# Mutating a minibinder against a DUF4440 domain-containing protein

The target is a DUF4440 domain-containing protein from Colwelliaceae.

Target sequence: MNNAIDDNKSTPQQEILSLLIRWQEGVSAGNVDKICSLYAHDAALWGTFTTKQRITNPAIRTYFEELLTHQACSVHIIENYLRYFDNTAVCSGLYTFLLKDGDNEKSVAARFSITLHCRNGEWLIVEHHSSKC

Starting binder sequence: SKALIVKLMVRRQNARHRARDAEIQIDEQRQSKNRDQRRIRELQGELARLEVPIRRLSPIIRPLLRALNQ

Predicted starting complex, target first:
Amino acid sequence: MNNAIDDNKSTPQQEILSLLIRWQEGVSAGNVDKICSLYAHDAALWGTFTTKQRITNPAIRTYFEELLTHQACSVHIIENYLRYFDNTAVCSGLYTFLLKDGDNEKSVAARFSITLHCRNGEWLIVEHHSSKC
Amino acid sequence: SKALIVKLMVRRQNARHRARDAEIQIDEQRQSKNRDQRRIRELQGELARLEVPIRRLSPIIRPLLRALNQ
Repeated sequence: MNNAIDDNKSTPQQEILSLLIRWQEGVSAGNVDKICSLYAHDAALWGTFTTKQRITNPAIRTYFEELLTHQACSVHIIENYLRYFDNTAVCSGLYTFLLKDGDNEKSVAARFSITLHCRNGEWLIVEHHSSKC
Repeated sequence: SKALIVKLMVRRQNARHRARDAEIQIDEQRQSKNRDQRRIRELQGELARLEVPIRRLSPIIRPLLRALNQ
């Protein structure tokens, strides 16, 4: 008979999947600070709704600020696949944006690939590419 | 709860990773000069078993993730 001990340490898999959930929550709540905190200082973003690469933290912040000018914006993850290479991970998959402006409602499916790097015990997004389906 | 969603996503991730590995090994066997048909059959059986949790978990996970937005 094994006694349960609440000594839970997150695995890299759990941490990265939790990061994806926090990213979804940040976008869906319109919380730019929460979204930006997930990106490394040297991250690059190819966002779903622009052809312009965003390389600096201010540029990435501006991308999300522009995305969130819609009256409502949410995203939910549909599929994901995670691979590890030591302190680097690649998470790819599919998510759907829902954009609302008055009576206009648009659903945008997109494919994503996110590269993460573990720095000082913290996983951060270093590359994010997202393309409309 | 978020902990439940992560647990389910981990389970699906592990099954998907193993399924992809099995598919790659099947392809390697089919291209091999010393093709091992018994090994291919074993991998196909494993792939079939792994497909069940992948297909079952996605319709459970999606509504839970969507519910986090509201």

All structures and mutation effects described here come from computation, not from experiment.

## Candidate 1: R16L and L65V

With R16L and L65V in the starting binder, predicted affinity is lower. On the binder's first helix, L16 still rests against target Y81 but cannot form arginine's salt bridge with target E79. On the second helix, the shorter V65 keeps target I21 and Q24 but no longer reaches I77. Either loss could explain the result, and the starting design remains the parent sequence.

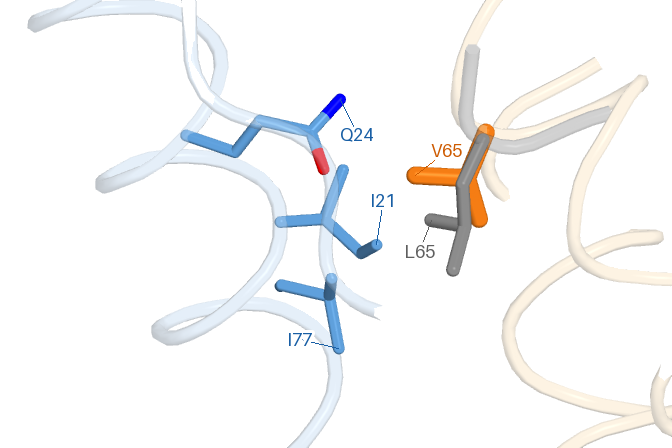
L65V near target I21, Q24 and I77, with the old side chain in gray, the new one in orange and target residues in blue. Each close-up shows one of several predicted models, with close polar atoms joined by dashes; a bond that most other predictions lack is treated as absent in the text.

## Candidate 2: V6L, Q13N and R16Q

Together, V6L, Q13N and R16Q on the first helix are predicted to strengthen binding. The longer L6 keeps the contact with target Q14 and adds target L17. N13 stops touching target Q13 but retains its packing against target L82 and its hydrogen bond to that residue's backbone. Q16 stays against target Y81 and trades the E79 salt bridge for a hydrogen bond to the backbone of target N80.

The added hydrophobic contact and backbone bond may outweigh the losses, which include the packing of binder I5 and L65 against target I21. All three mutations enter the parent sequence.

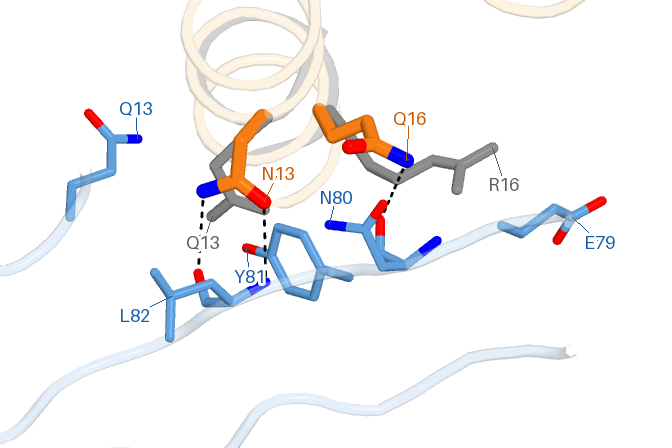
Q13N and R16Q beside target Q13, E79, N80, Y81 and L82.

## Candidate 3: L6A and L65S

The candidate carrying L6A and L65S is expected to be a much weaker binder than the parent sequence. A6 loses target Q14 and L17 and only grazes S18 and I21. S65 hydrogen-bonds to target Q24 but gives up I77. Removing a leucine from each helix probably leaves these hydrophobic patches poorly covered.

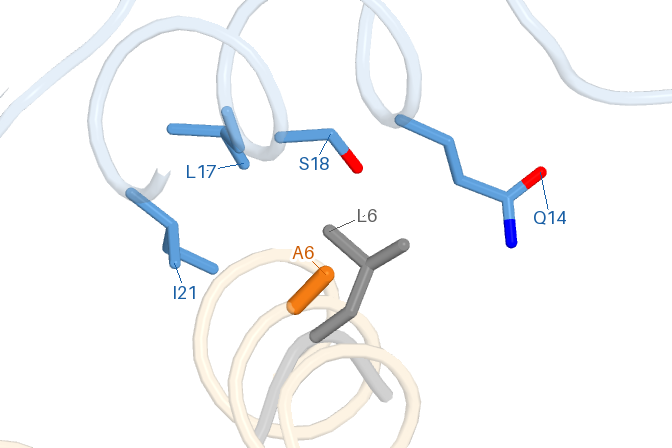
L6A with target Q14, L17, S18 and I21.

## Candidate 4: L6K, R12Y and R20Q

Predicted affinity is far lower with L6K, R12Y and R20Q. In the parent sequence, L6 lies against target Q14 and L17, R12 hydrogen-bonds to target N80, and R20 touches target Y81. The candidate cannot be placed reliably on the target, so its contacts are unknown. A charged lysine beside target L17 is one plausible cost.

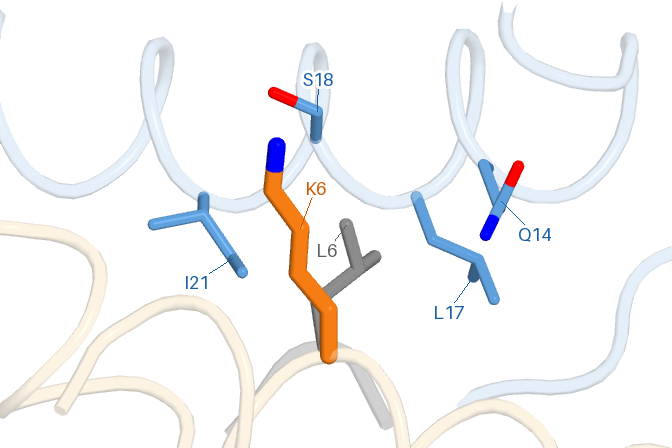
L6K overlaid on the parent sequence's pose, with target Q14, L17, S18 and I21.

## Candidate 5: L6D and N69R

Combining L6D with N69R is predicted to weaken binding greatly. No dependable complex emerges, so only the old contacts offer clues. Aspartate puts a charge where leucine covers target L17. Near the end of the second helix, N69 hydrogen-bonds to target Q24, S28 and the V75 backbone, an arrangement that a long arginine may not fit.

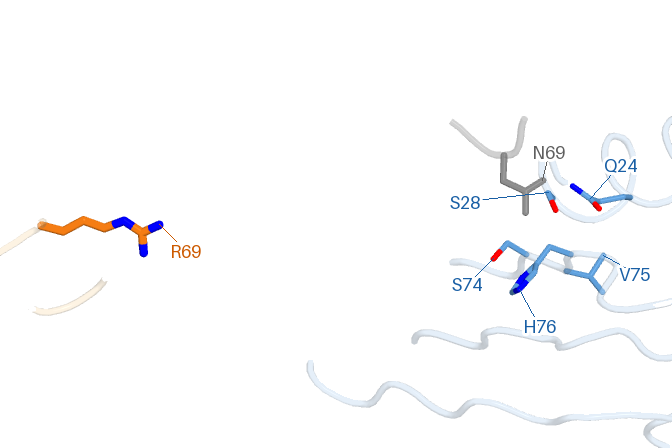
N69R superimposed on the parent sequence's pose, with target Q24, S28, S74, V75 and H76.

## Candidate 6: R12F and R62M

R12F and R62M give a much lower predicted affinity. F12 only brushes target N80, to which R12 hydrogen-bonds. On the second helix, M62 preserves the packing against target I78 but loses the bond to its backbone. Binder Q16 also loses its bond to the target N80 backbone. This strand of the target seems to need hydrogen-bonding partners, a role these hydrophobic side chains cannot fill.

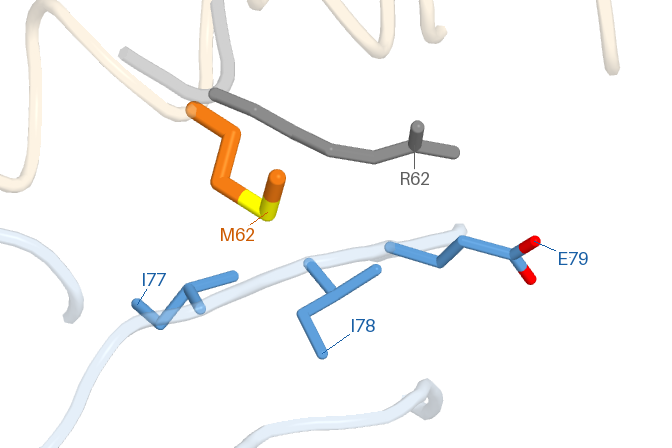
R62M next to target I77, I78 and E79.

## Candidate 7: H17N and R20H

With H17N and R20H on the first helix, the design is expected to be a stronger binder. Before the change, H17 both packs against and hydrogen-bonds to target Y81, while R20 only packs there. Now H20 makes both kinds of contact with Y81, and N17 bonds to the backbone of target L82. Binder R62 also gains a backbone hydrogen bond with target H76.

The pair appears to add a hold on the target backbone while keeping the tyrosine engaged, though neither mutation is tested alone. Both are carried into the parent sequence.

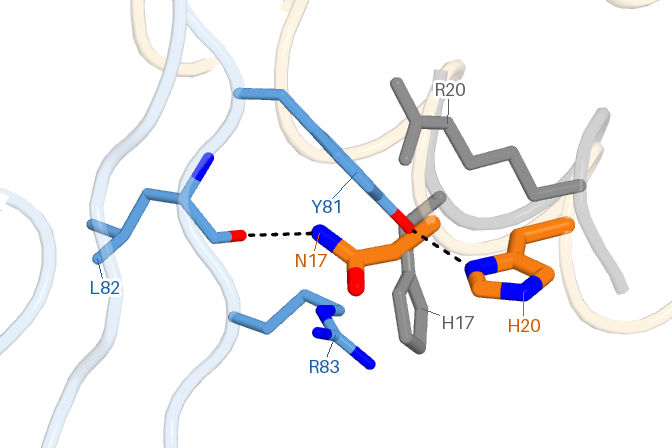
H17N and R20H with target Y81, L82 and R83.

## Candidate 8: N34A and L47V

N34A and L47V are predicted to weaken binding sharply relative to the new parent sequence. Neither N34, in the binder's loop, nor L47, on its second helix, makes steady contact with the target, and the candidate's placement is uncertain. Contacts do not explain this result. Valine favors helices less than leucine does, so an effect on the binder's own fold is possible.

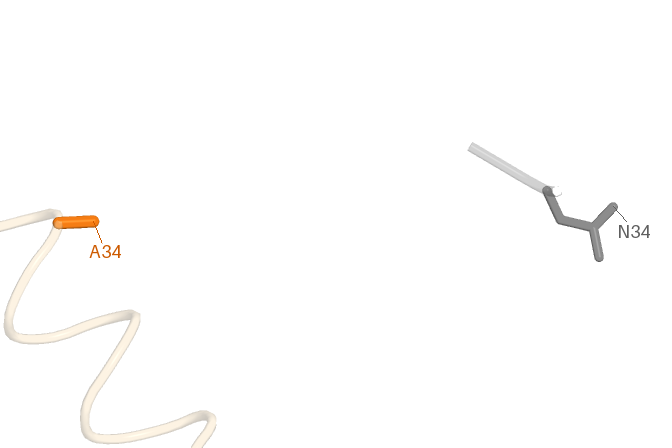
N34A overlaid on the parent sequence's pose, with no target residue close enough to draw.

## Candidate 9: R30E, L47V and P53M

Predicted affinity is much lower for R30E, L47V and P53M. Binder R30 on the first helix and L47 and P53 on the second have no lasting target contacts, and no reliable bound structure is obtained. Any effect is presumably indirect, perhaps through the way the helices sit together.

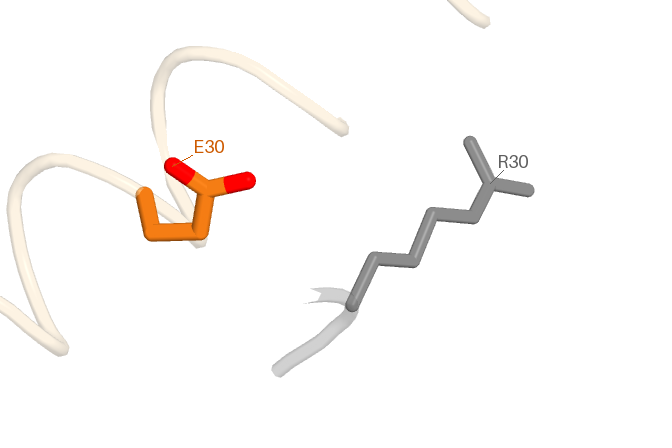
R30E superimposed on the parent sequence's pose, with no target residue nearby.

## Candidate 10: I5Y, Q16Y and R66F

A far weaker binder is expected from I5Y, Q16Y and R66F. In the parent sequence, I5 just grazes target I21, Q16 bonds to the target N80 backbone beside Y81, and R66 leans on target H76. The new contacts cannot be established. Three aromatic rings may crowd the interface, and tyrosine is unlikely to reproduce glutamine's hydrogen bond.

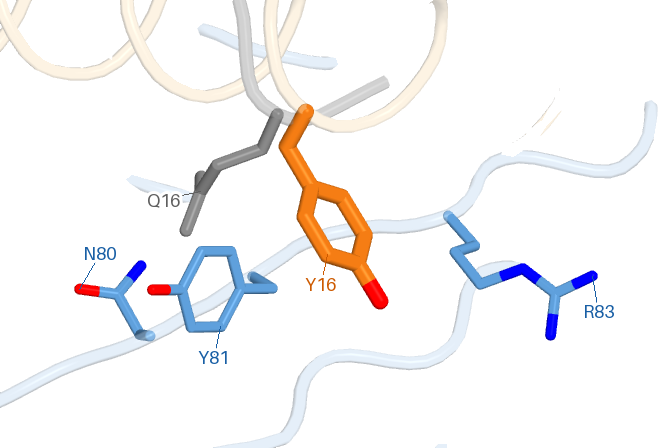
Q16Y near target N80, Y81 and R83.

## Candidate 11: L47V and P53M

When L47V and P53M are made together, predicted affinity is again far lower. Neither second-helix position normally holds the target, and the complex is again uncertain. Comparison with candidate 9 shows that a large loss does not require R30E, but it cannot separate these two mutations.

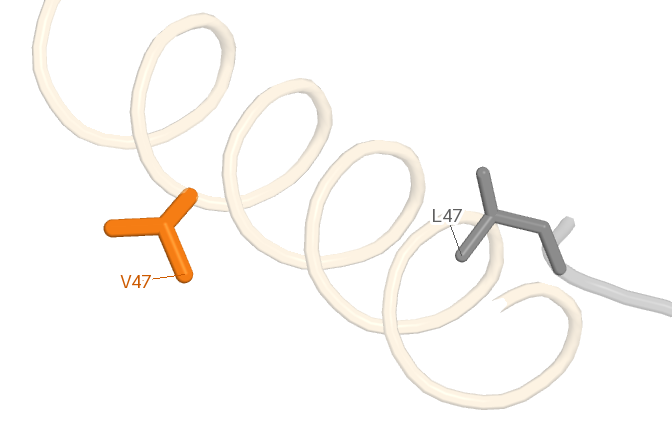
L47V laid over the parent sequence's pose, with no target residue in range.

## Candidate 12: L47V and P63A

Pairing L47V with P63A is predicted to weaken binding severely. Like L47, binder P63 lies on the second helix without a steady target contact, and the candidate has no trustworthy placement. L47V is common to candidates 8, 9, 11 and 12, which makes it the leading suspect, although it never appears alone.

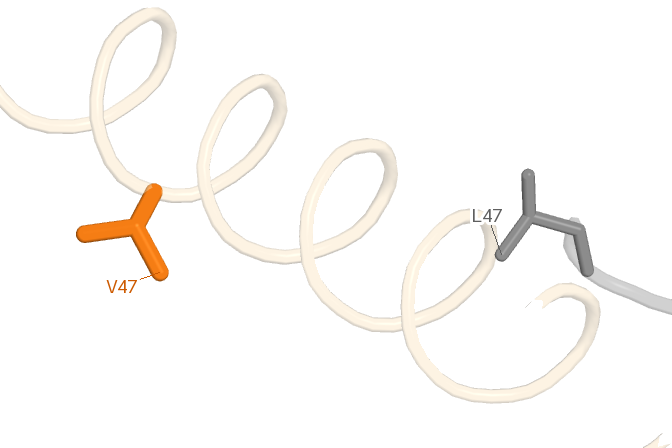
L47V in this candidate, overlaid on the parent sequence's pose, with no target residue close by.

## Candidate 13: M9F, R62L and N69M

The design with M9F, R62L and N69M is expected to be a much weaker binder. Its bound arrangement is unresolved, but all three positions are well connected in the parent sequence. M9 covers target L17 and I21, where a rigid ring may fit poorly. R62 forms a salt bridge with target E79 and bonds to the I78 backbone, while N69 bonds to target Q24, S28 and V75. Leucine and methionine side chains cannot replace those polar links.

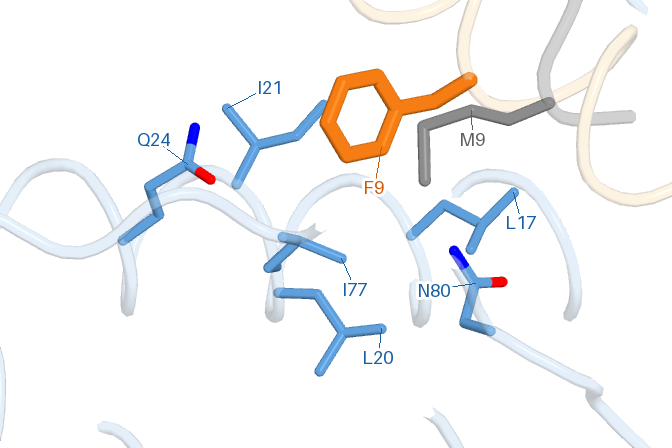
M9F among target L17, L20, I21, Q24, I77 and N80.

## Candidate 14: Q37D and R55A

Q37D and R55A lower the predicted affinity. Neither second-helix position steadily touches the target before or after mutation, so contacts offer no explanation. Both changes make the binder more negative, which might matter near acidic target residues such as E79.

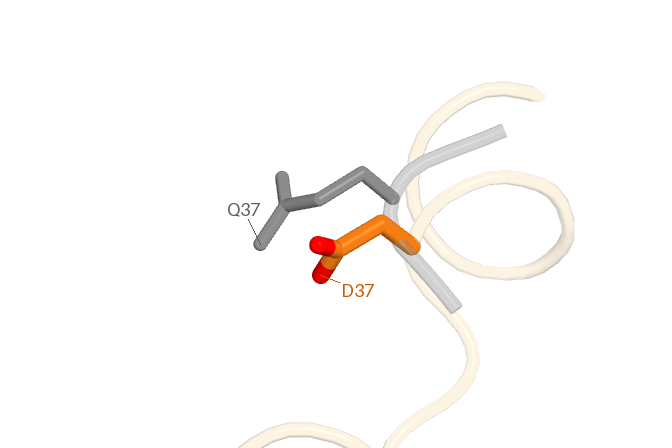
Q37D, with no target residue near enough to show.

## Candidate 15: M9V and L65M

With M9V and L65M, predicted affinity is far lower. The parent sequence sets M9 against target L17 and I21, and L65 against target I77, whereas the candidate yields no convincing complex. Both replacements are hydrophobic, suggesting that length and shape also matter at one or both sites.

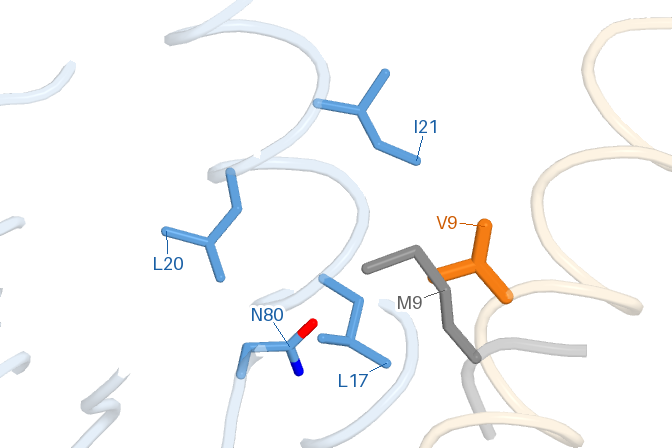
M9V beside target L17, L20, I21 and N80.

## Candidate 16: N13Q and Q37E

N13Q, which restores the starting residue, and Q37E are together predicted to weaken binding. Binder Q13 keeps the contacts with target L82 and touches target Q13 again, but binder N17 loses its bond to the L82 backbone, and R62 loses its backbone bond with target H76. The longer amide may disturb its neighbor N17. E37 has no steady target contact, yet candidate 14 also has an acid here, so it may contribute.

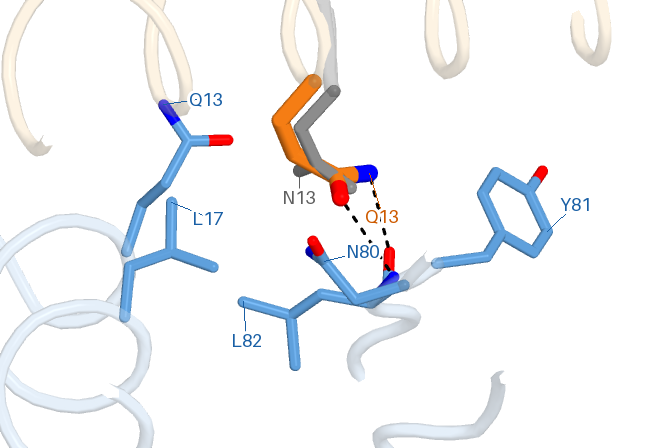
N13Q with target Q13, L17, N80, Y81 and L82.

## Candidate 17: R66E and N69Q

R66E and N69Q, near the end of the second helix, are expected to make a weaker binder. E66 still lies against target H76. Q69 keeps the hydrogen bonds to target S28 and the V75 backbone but exchanges the bond to Q24 for one to H76. Elsewhere, binder S58 and R62 lose hydrogen bonds with target E79 and H76, respectively. These losses may outweigh the new packing of binder N17 and L65 against target Y81 and I21. The parent sequence is unchanged.

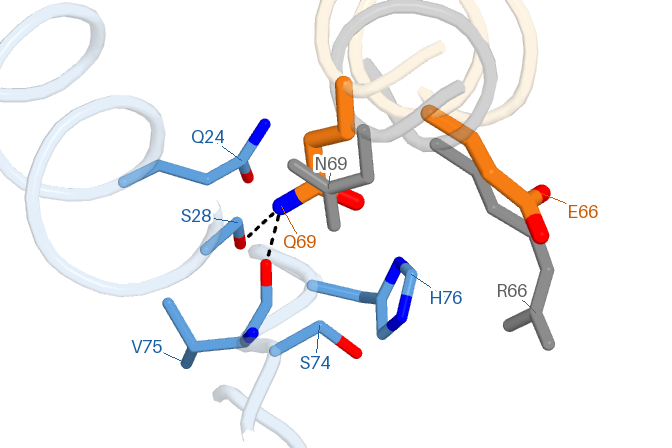
N69Q and R66E near target Q24, S28, S74, V75 and H76.

## The final design: V6L, Q13N, R16Q, H17N and R20H

The best design is candidate 7, which includes the mutations of candidate 2. Its predicted affinity is much higher than that of the starting design, and its interface is modelled with confidence.

Final sequence: SKALILKLMVRRNNAQNRAHDAEIQIDEQRQSKNRDQRRIRELQGELARLEVPIRRLSPIIRPLLRALNQ

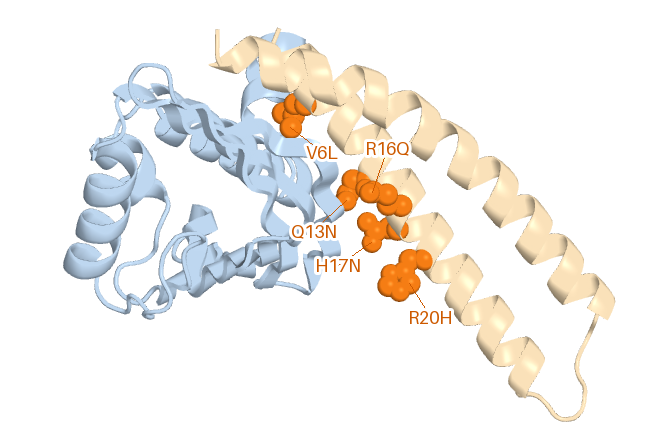
The whole final complex, with the target in pale blue, the binder in pale orange and side chains that differ from the start as orange spheres.

## What this target wants from a binder

The predictions favor well-fitted hydrophobic side chains at three binder positions: leucine at 6 against target Q14 and L17, methionine at 9 against target L17 and I21, and leucine at 65 against target I77.

Along the target strand from V75 to L82, they favor polar side chains that bond to its backbone. Binder N13 and N17 engage target L82, Q16 engages N80, R62 engages I78 as well as the charge of E79, and N69 links V75 with Q24 and S28. Binder H20 holds target Y81, while binder K2 and R12 pair with the acidic target residues E25 and E79.

The predictions disfavor small or charged residues at binder position 6, reshaped side chains at 9 and 65, hydrophobic or aromatic replacements at 12, 16 and 62, and longer residues at 69. Away from the interface, they favor keeping L47 and avoiding an acid at 37. Because every candidate combines mutations, each of these single-position preferences remains an inference.